Scientist: The surface this nanobody covers is a mostly helical face of a DUF4142 domain-containing protein from Hymenobacter, where aspartates and lysines surround a patch of leucines.

The target sequence is: MLSSSYRTVALWGSLLALAAACSPEQSQKDPVAEAQFQNEKRIGDENVTKKQERDAEFMVEAASDGLLEVELGRLAQQKATQPAVKNFGQHMATQHAEANAALKTLAEQKGLVLPASLGRDQQETYRKLSGLTGSQFDKAYMDLMVDDHKKDVDEFEDMSEDAYDGDIRGFAAKYAPVLKQHLEMAEQVNDQVEKLP

The starting binder is: EVQLVESGGGLVQPGGSLRLSCAASGYSFSRMDFGWYRQAPGKGREFVAAVDAGGSTNYADSVKGRFTISRDNSKNTVYLQMNSLRAEDTAVYYCAAKHEMRGKFDYWGQGTQVTVSS

Backbone model:
């Protein structure tokens, strides 16, 4: 759910303990939560339906997920030990960057705000993977990529039929098969790395 | 996709016990973190307990010493053993899951009702 997933309460990172100060402004600087807030405010001011709110939520989630896929793909190119994982990471960084650009253009046409950088939960994901080395990185990255793409395929297939806006529906329909291909690739590479010591 | 189905809820007297089960299906159970949340009528959803993929657990202060979360990877099942139940434990209990690398729970079950009443 849009509002329950990105409440600005106490989701901020624990490393801010060094700052010793808790500030509502730091909680409000989560790029994903800020984008969701501005879209909800604009939609509410225009007296729109819940389906339009769902469209905006989808666009923000797709943008956020795509940013993470690019960053993790780049990380895999640098850290993965297996050539198959490095190649998969390169493919993710390239194709999700293309999809991100198309999504940004669509959002501008619809007056929707997208996050420009990773949200706090996604920064934690990046930090956790960055801390792994050797085959443990390869295994964790590929396992996550299977899970992420399963979620993405489901969401894009649903929105390809159910989005209120026809252009958003079309975007979802265009990229659902791409994400399904990514999932199949991830499953194949994941099968290989699961066997590593 | 990950699907979570809770069971084991019911009516119990104060001081009694219940064991909740959460059957998980879908992707890689062994790489998932699991949690239990609960929601009383008119209140927000609150954290109860969690167990990570490595088996480490944590609990809300209100349930420490009374509730035990566990997981059985061979059965793809998560449990919440609830002892010394109190009226304030009355709620719908939700199983939640996330991939171990994620920062928030994003799979949710439909919930099972627990009612503590004499």
């Amino acid at each position: 759910m849009l509002s329950s997933s990105y409440r600005t309460v106490a989701l901020w990172g624990s490393l801010l303990a060094l700052a010793a100060a808790c500030s509502p402004e730091q909680s409000q600087k989560d790029p994903v939560a800020e984008a969701q807030f501005q879209n909800e405010k604009r939609i509410g001011d225009e007296n729109v339906t819940k389906k339009q709110e769902r469209d905006a939520e989808f666009m923000v989630e797709a943008a956020s997920d795509g940013l993470l896929e690019v960053e993790l793909g780049r990380l895999a190119q640098q850290k993965a030990t297996q050539p198959a994982v490095k190649n998969f990471g390169q493919h993710m960084a390239t194709q999700h960057a293309e999809a991100n650009a198309a999504l940004k253009t669509l959002a501008e046409q619809k007056g929707l705000v997208l996050p420009a950088s990773l949200g706090r939960d996604q920064q934690e994901t990046y930090r956790k993977l960055s801390g792994l080395t050797g085959s443990q990185f390869d295994k964790a990255y590929m396992d996550l990529m299977v899970d992420d793409h399963k979620k993405d395929v489901d969401e894009f297939e649903d929105m390809s039929e159910d989005a209120y806006d026809g252009d958003i529906r079309g975007f979802a329909a265009k990229y659902a098969p791409v994400l399904k291909q990514h999932l199949e690739m991830a499953e194949q590479v994941n099968d290989q790395v699961e066997k590593l010591p | 996709e990950v699907q979570l189905v809770e069971s084991g809820g019911g009516l119990v007297q104060p001081g009694g016990s219940l064991r909740l089960s959460c059957a998980a299906s879908g992707y890689s159970f062994s790489r998932m973190d699991f949690g239990w949340y609960r929601q009383a009528p008119g209140k927000g959803r609150e954290f109860v307990a969690a167990v990570d993929a490595g088996g480490s657990t944590n609990y809300a202060d209100s349930v420490k010493g009374r509730f035990t979360i566990s997981r059985d990877n061979s059965k793809n099942t998560v449990y919440l053993q609830m002892n010394s139940l109190r009226a304030e434990d009355t709620a719908v209990y939700y199983c939640a899951a996330k991939h171990e690398m994620r920062g928030k729970f994003d799979y949710w079950g439909q919930g099972t009702q627990v009612t503590v009443s004499s």

How does the binder sit there?

Colleague: CDR1 lies around target Asp143, while CDR3 reaches across target Leu144 and Asp147. Numbering runs sequentially along each chain, without an antibody scheme. Every structure and outcome here is computed, and none is measured.

Scientist: The first round swaps binder Tyr27 to Phe in CDR1 and Tyr107 to Arg in CDR3. Tyr27 hydrogen-bonds to target Asp143 and Asn190, and Tyr107 to target Asp147. Could you help me understand the effect on recognition?

Colleague: Predicted recognition improves, so this becomes the parent sequence, the base for further swaps. The pose shifts and Phe27 only grazes target Asp147, but Arg107 forms a salt bridge with that aspartate and hydrogen-bonds to its backbone. The charge pairing plausibly helps, though neither swap is isolated here.

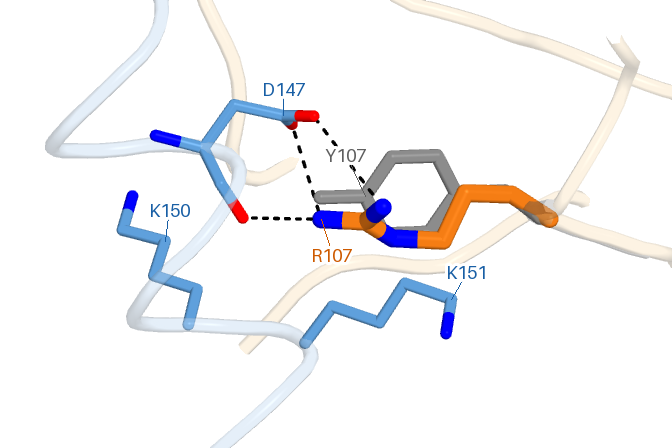
Binder Tyr107 (gray, with the old binder laid onto the new pose) to Arg (orange), beside target Asp147, Lys150 and Lys151 (blue). Here and below, any dashes link polar atoms that lie close in one sampled model; the description keeps to bonds found in a majority of the models.

Scientist: Take binder Phe27 to Arg with Arg31 to His, both in CDR1. Phe27 grazes target Asp147, and Arg31 salt-bridges target Asp143. Stronger or weaker binding?

Colleague: Weaker, by prediction, so neither is kept. Arg27 pairs with target Glu194, and His31 rests against Asp143 without a salt bridge. Binder Gly26 and Arg107 lose hydrogen bonds, which may contribute.

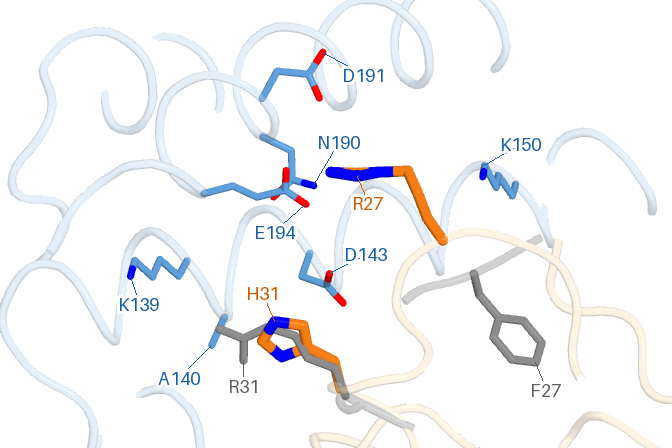
Phe27 to Arg and Arg31 to His, with target Asp143, Lys150 and Glu194.

Scientist: Binder Arg107 holds target Asp147 and leans on target Lys151. Is the effect of Arg107 to Phe on affinity positive, negative or null?

Colleague: Strongly negative, as modelled. The ring lies against both residues but offers neither charge nor hydrogen bonds, suggesting that contact alone is insufficient here.

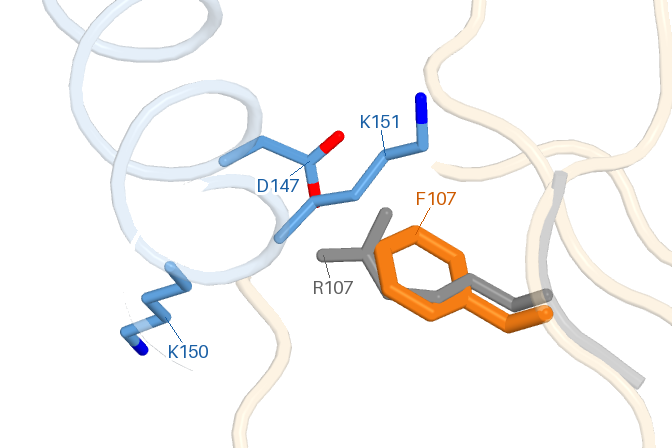
Arg107 to Phe, with target Asp147 and Lys151.

Scientist: How does binder Arg31 to Lys affect recognition, given the arginine's salt bridge to target Asp143?

Colleague: Predicted recognition looks essentially the same, and the parent sequence stays. Lysine touches Asp143 without the bridge, so that bridge seems dispensable.

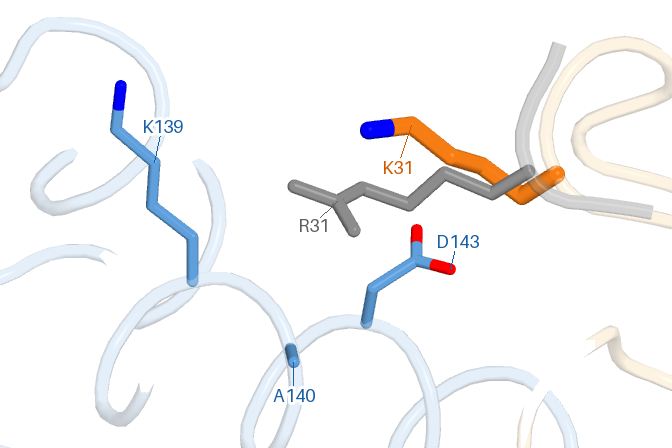
Arg31 to Lys, with target Lys139, Ala140 and Asp143.

Scientist: Now Arg31 to Lys comes with Asp106 to Tyr in the binder's CDR3. The old residues touch target Asp143 and Lys151, respectively. Stronger or weaker?

Colleague: Neither; computed binding is about equal, and the pair is set aside. In a shifted pose, both contacts persist and Tyr106 adds a hydrogen bond to target Asp147, with no evident net benefit.

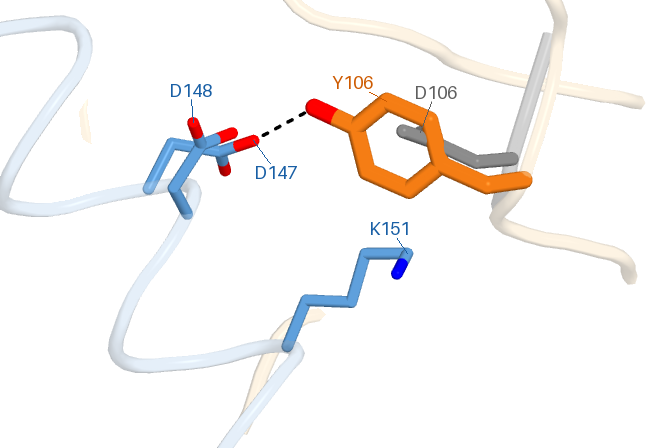
Asp106 to Tyr, with target Asp147, Asp148 and Lys151.

Scientist: Binder Arg102, in CDR3, touches target Leu144 and salt-bridges target Asp147 and Asp148. Is Arg102 to Trp positive, negative or null?

Colleague: Negative for predicted affinity. Tryptophan settles against target Leu68, Thr125 and Leu144, but that packing apparently cannot repay the lost salt bridges.

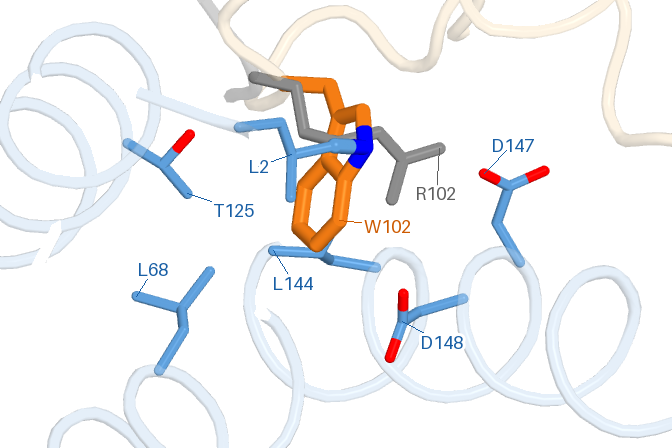
Arg102 to Trp, with target Leu68, Thr125, Leu144, Asp147 and Asp148.

Scientist: Binder His99, also in CDR3, nestles against target Asp143, Leu144 and Asp147, hydrogen-bonding to Asp143 and the Leu144 backbone. What does His99 to Tyr do to recognition?

Colleague: Modelled recognition suffers badly. Tyrosine merely brushes Asp147, the binder shifts, and its Ser28 loses a hydrogen bond to Asp143. The larger ring probably cannot fit where histidine makes its bonds.

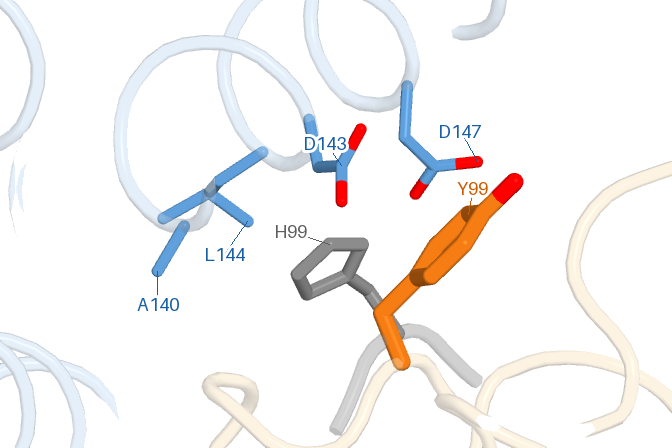
His99 to Tyr, with target Asp143, Leu144 and Asp147.

Scientist: In CDR1, the backbone of binder Gly26 hydrogen-bonds to target Lys150. Pick the word for Gly26 to Trp: stronger or weaker?

Colleague: Neither; predicted binding is about equal, so glycine stays. Tryptophan instead touches and hydrogen-bonds to target Asp147, and binder Phe27 gains packing nearby. This looks like an even trade.

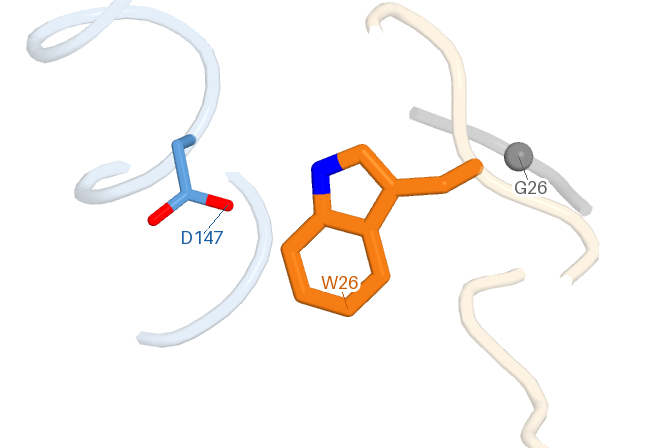
Gly26 to Trp, with target Asp147.

Scientist: This round combines binder Arg31 to Lys and Arg107 to Glu, replacing the salt-bridge partners of target Asp143 and Asp147. Positive, negative or null?

Colleague: The computed effect is negative. Glu107 pairs with target Lys151, but the pose moves, Lys31 hardly reaches Asp143, and CDR1 loses hydrogen bonds. Since Lys31 alone is tolerated, the likelier cause is putting an acid in place of Asp147's positive partner.

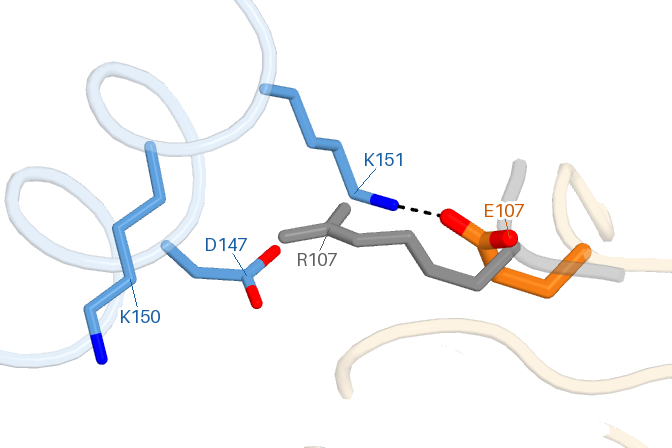
Arg107 to Glu, with target Asp147, Lys150 and Lys151.

Scientist: With those same salt bridges at stake, how does recognition respond to binder Arg31 to Lys plus Arg107 to Leu?

Colleague: It is predicted to suffer. The binder shifts and again loses CDR1 hydrogen bonds, while Leu107 only skims target Lys151. Leucine's inability to pair with Asp147 probably matters.

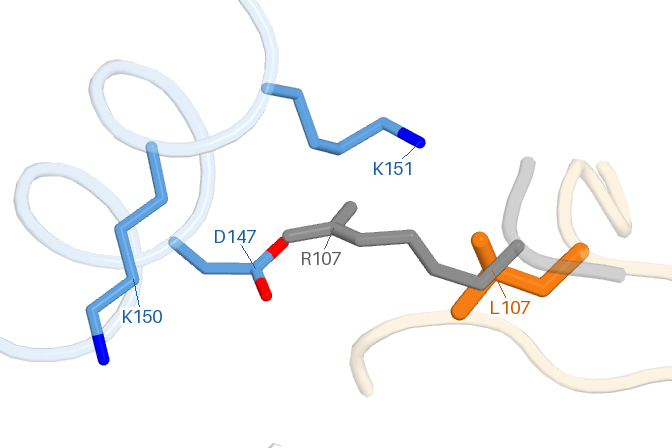
Arg107 to Leu, with target Asp147, Lys150 and Lys151.

Scientist: And binder Arg107 to Pro alone, replacing the side chain that spans target Asp147 and Lys151: positive, negative or null?

Colleague: Negative, in the prediction. Proline finds no lasting contact, and the pose changes. Losing the hold on Asp147 may be enough to explain it, though proline also constrains the backbone.

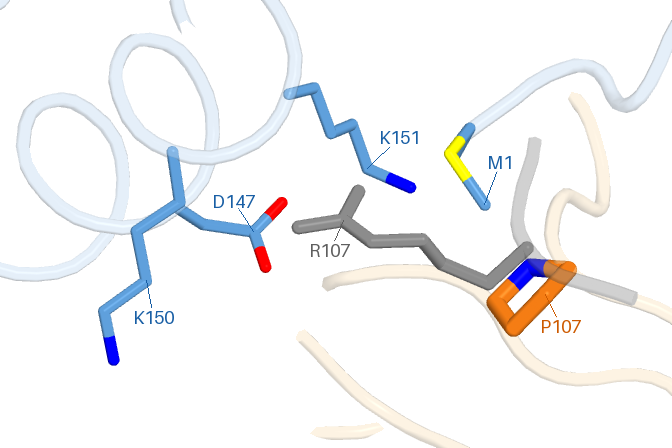
Arg107 to Pro, with target Asp147, Lys150 and Lys151.

Scientist: Consider binder Arg31 to Met with Arg107 to Lys, again changing the partners of target Asp143 and Asp147. Stronger or weaker?

Colleague: Weaker, as computed. In a shifted pose, Met31 touches Asp143, and Lys107 keeps the Asp147 salt bridge but lacks the hydrogen bond to its backbone. Arginine's branched tip may supply more than charge, although Met31 could share the blame.

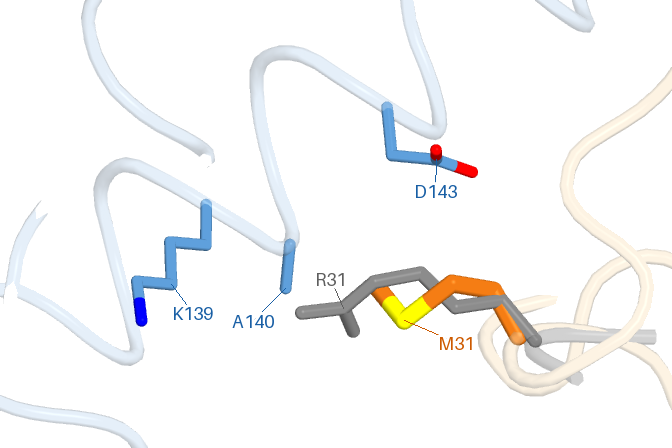
Arg31 to Met, with target Lys139, Ala140 and Asp143.

Scientist: Binder Met101, in CDR3, lies against target Lys128, Leu129 and Leu144, with its backbone hydrogen-bonded to target Thr125. Which way does Met101 to Ser move affinity, if at all?

Colleague: The predicted effect is strongly negative. Serine keeps the backbone bond and the Leu144 contact but loses the other packing. It is probably too short and polar to cover this hydrophobic patch.

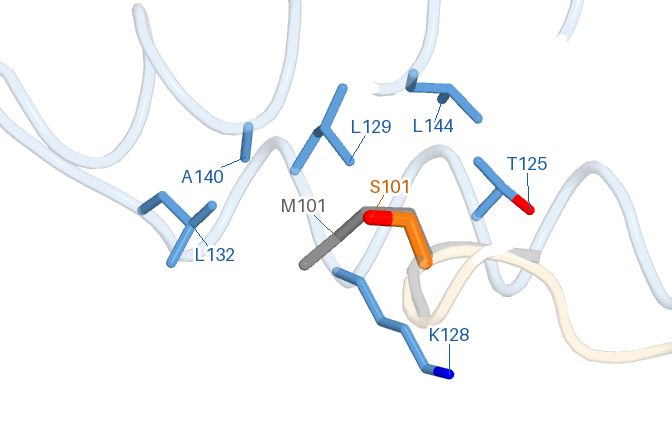
Met101 to Ser, with target Thr125, Lys128, Leu129 and Leu144.

Scientist: Binder Ser28, in CDR1, hydrogen-bonds to target Asp143. I wonder what Ser28 to Arg does to recognition.

Colleague: Modelled recognition is essentially unchanged, so serine stays. Arginine forms salt bridges with target Asp143 and Glu194, but the cost of ordering a flexible side chain and shedding its water may cancel the gain.

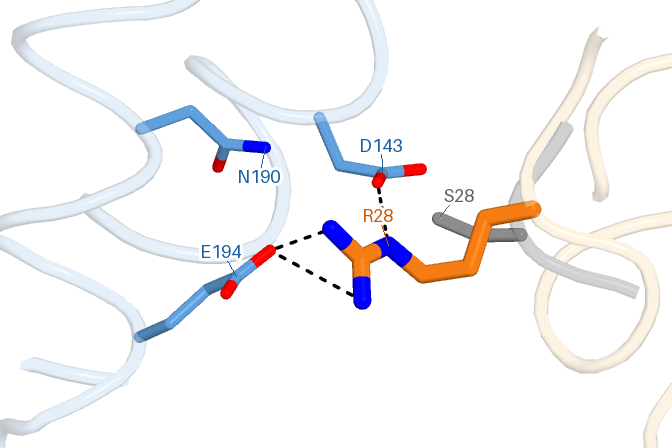
Ser28 to Arg, with target Asp143, Asn190 and Glu194.

Scientist: Back to binder His99, hydrogen-bonded to target Asp143 and the backbone of target Leu144. Is binding stronger or weaker with His99 to Arg?

Colleague: Far weaker, by prediction. No reliable bound arrangement emerges, so there are no new contacts to explain the result. Histidine's compact shape may matter more here than a positive charge.

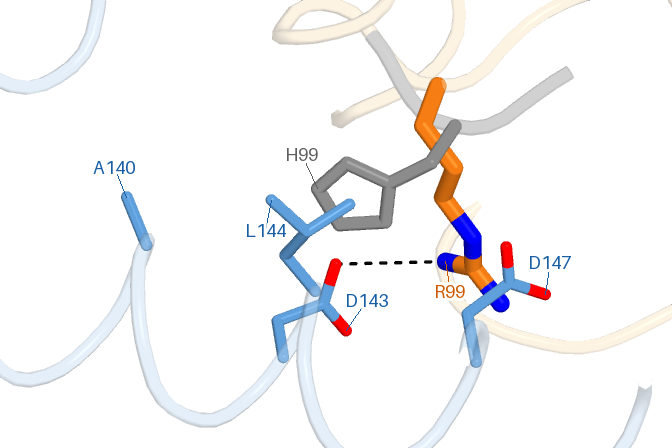
His99 to Arg, with target Asp143, Leu144 and Asp147.

Scientist: What about binder Arg31 to His alone, where arginine salt-bridges target Asp143? Positive, negative or null?

Colleague: Positive for predicted affinity, and His31 joins the parent sequence. It rests against Asp143 without the bridge, so the contacts don't explain the gain. The result does point to Arg27 as the liability when the two come together.

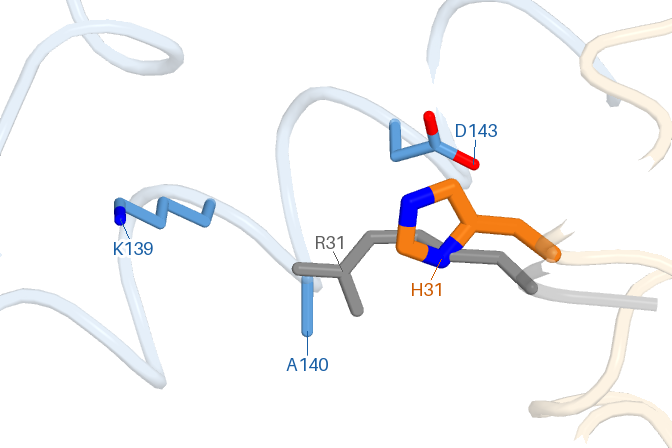
Arg31 to His, with target Lys139, Ala140 and Asp143.

Scientist: On that parent sequence, take Phe27 to Arg with Gly103 to Tyr in CDR3. Phe27 grazes target Asp147, and Gly103 lightly meets target Asp121 and Thr125. How does recognition fare?

Colleague: It is predicted to suffer greatly, so both are dropped. Tyr103 lies against Asp121, while Arg27 pairs with target Asp143 but sits near the positive target Lys150. The shifted pose also brings binder Arg107's charge close to target Lys151. Repulsion and lost glycine flexibility could both contribute.

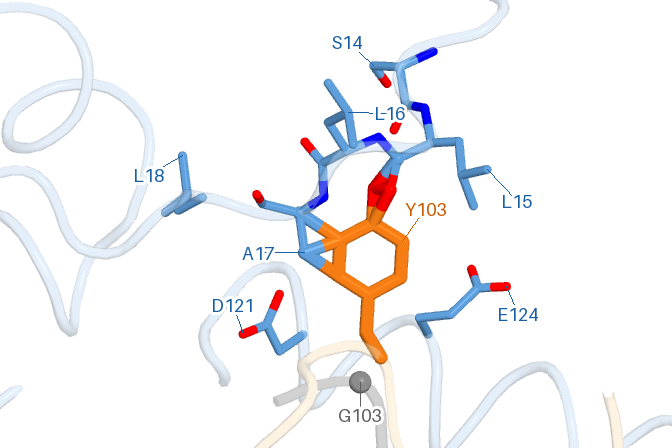
Gly103 to Tyr, with target Asp121 and Glu124.

Scientist: Which design comes out best overall?

Colleague: The one carrying Tyr27 to Phe, Arg31 to His and Tyr107 to Arg, which is predicted to bind better than the start, with a confidently modelled interface.

Its sequence is: EVQLVESGGGLVQPGGSLRLSCAASGFSFSHMDFGWYRQAPGKGREFVAAVDAGGSTNYADSVKGRFTISRDNSKNTVYLQMNSLRAEDTAVYYCAAKHEMRGKFDRWGQGTQVTVSS

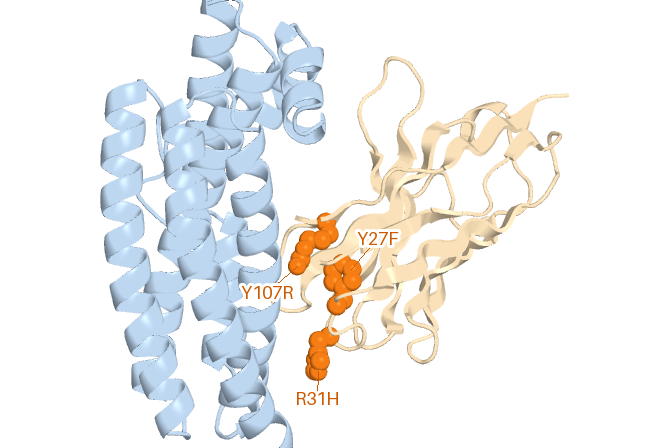
The whole final complex, with the target pale blue, the binder pale orange and the side chains that differ from the start as orange spheres.

Scientist: So what does this target want from a binder?

Colleague: The predictions favor a CDR3 that covers the leucine patch and engages the surrounding aspartates. That means a compact, hydrogen-bonding histidine at binder position 99 against target Asp143, and a long hydrophobic methionine at 101 over target Leu129 and Leu144. They also favor arginines at binder positions 102 and 107, the former pairing with target Asp65 and Asp148 in the final model, the latter holding both the side chain and backbone of target Asp147.

CDR1 appears more forgiving, with histidine preferred at binder position 31, while new contacts from 26 or 28 bring no clear predicted gain. In the binder, avoid arginine at 27, larger side chains at 99, a small polar one at 101, and trading the salt bridges at 102 or 107 for hydrophobic bulk.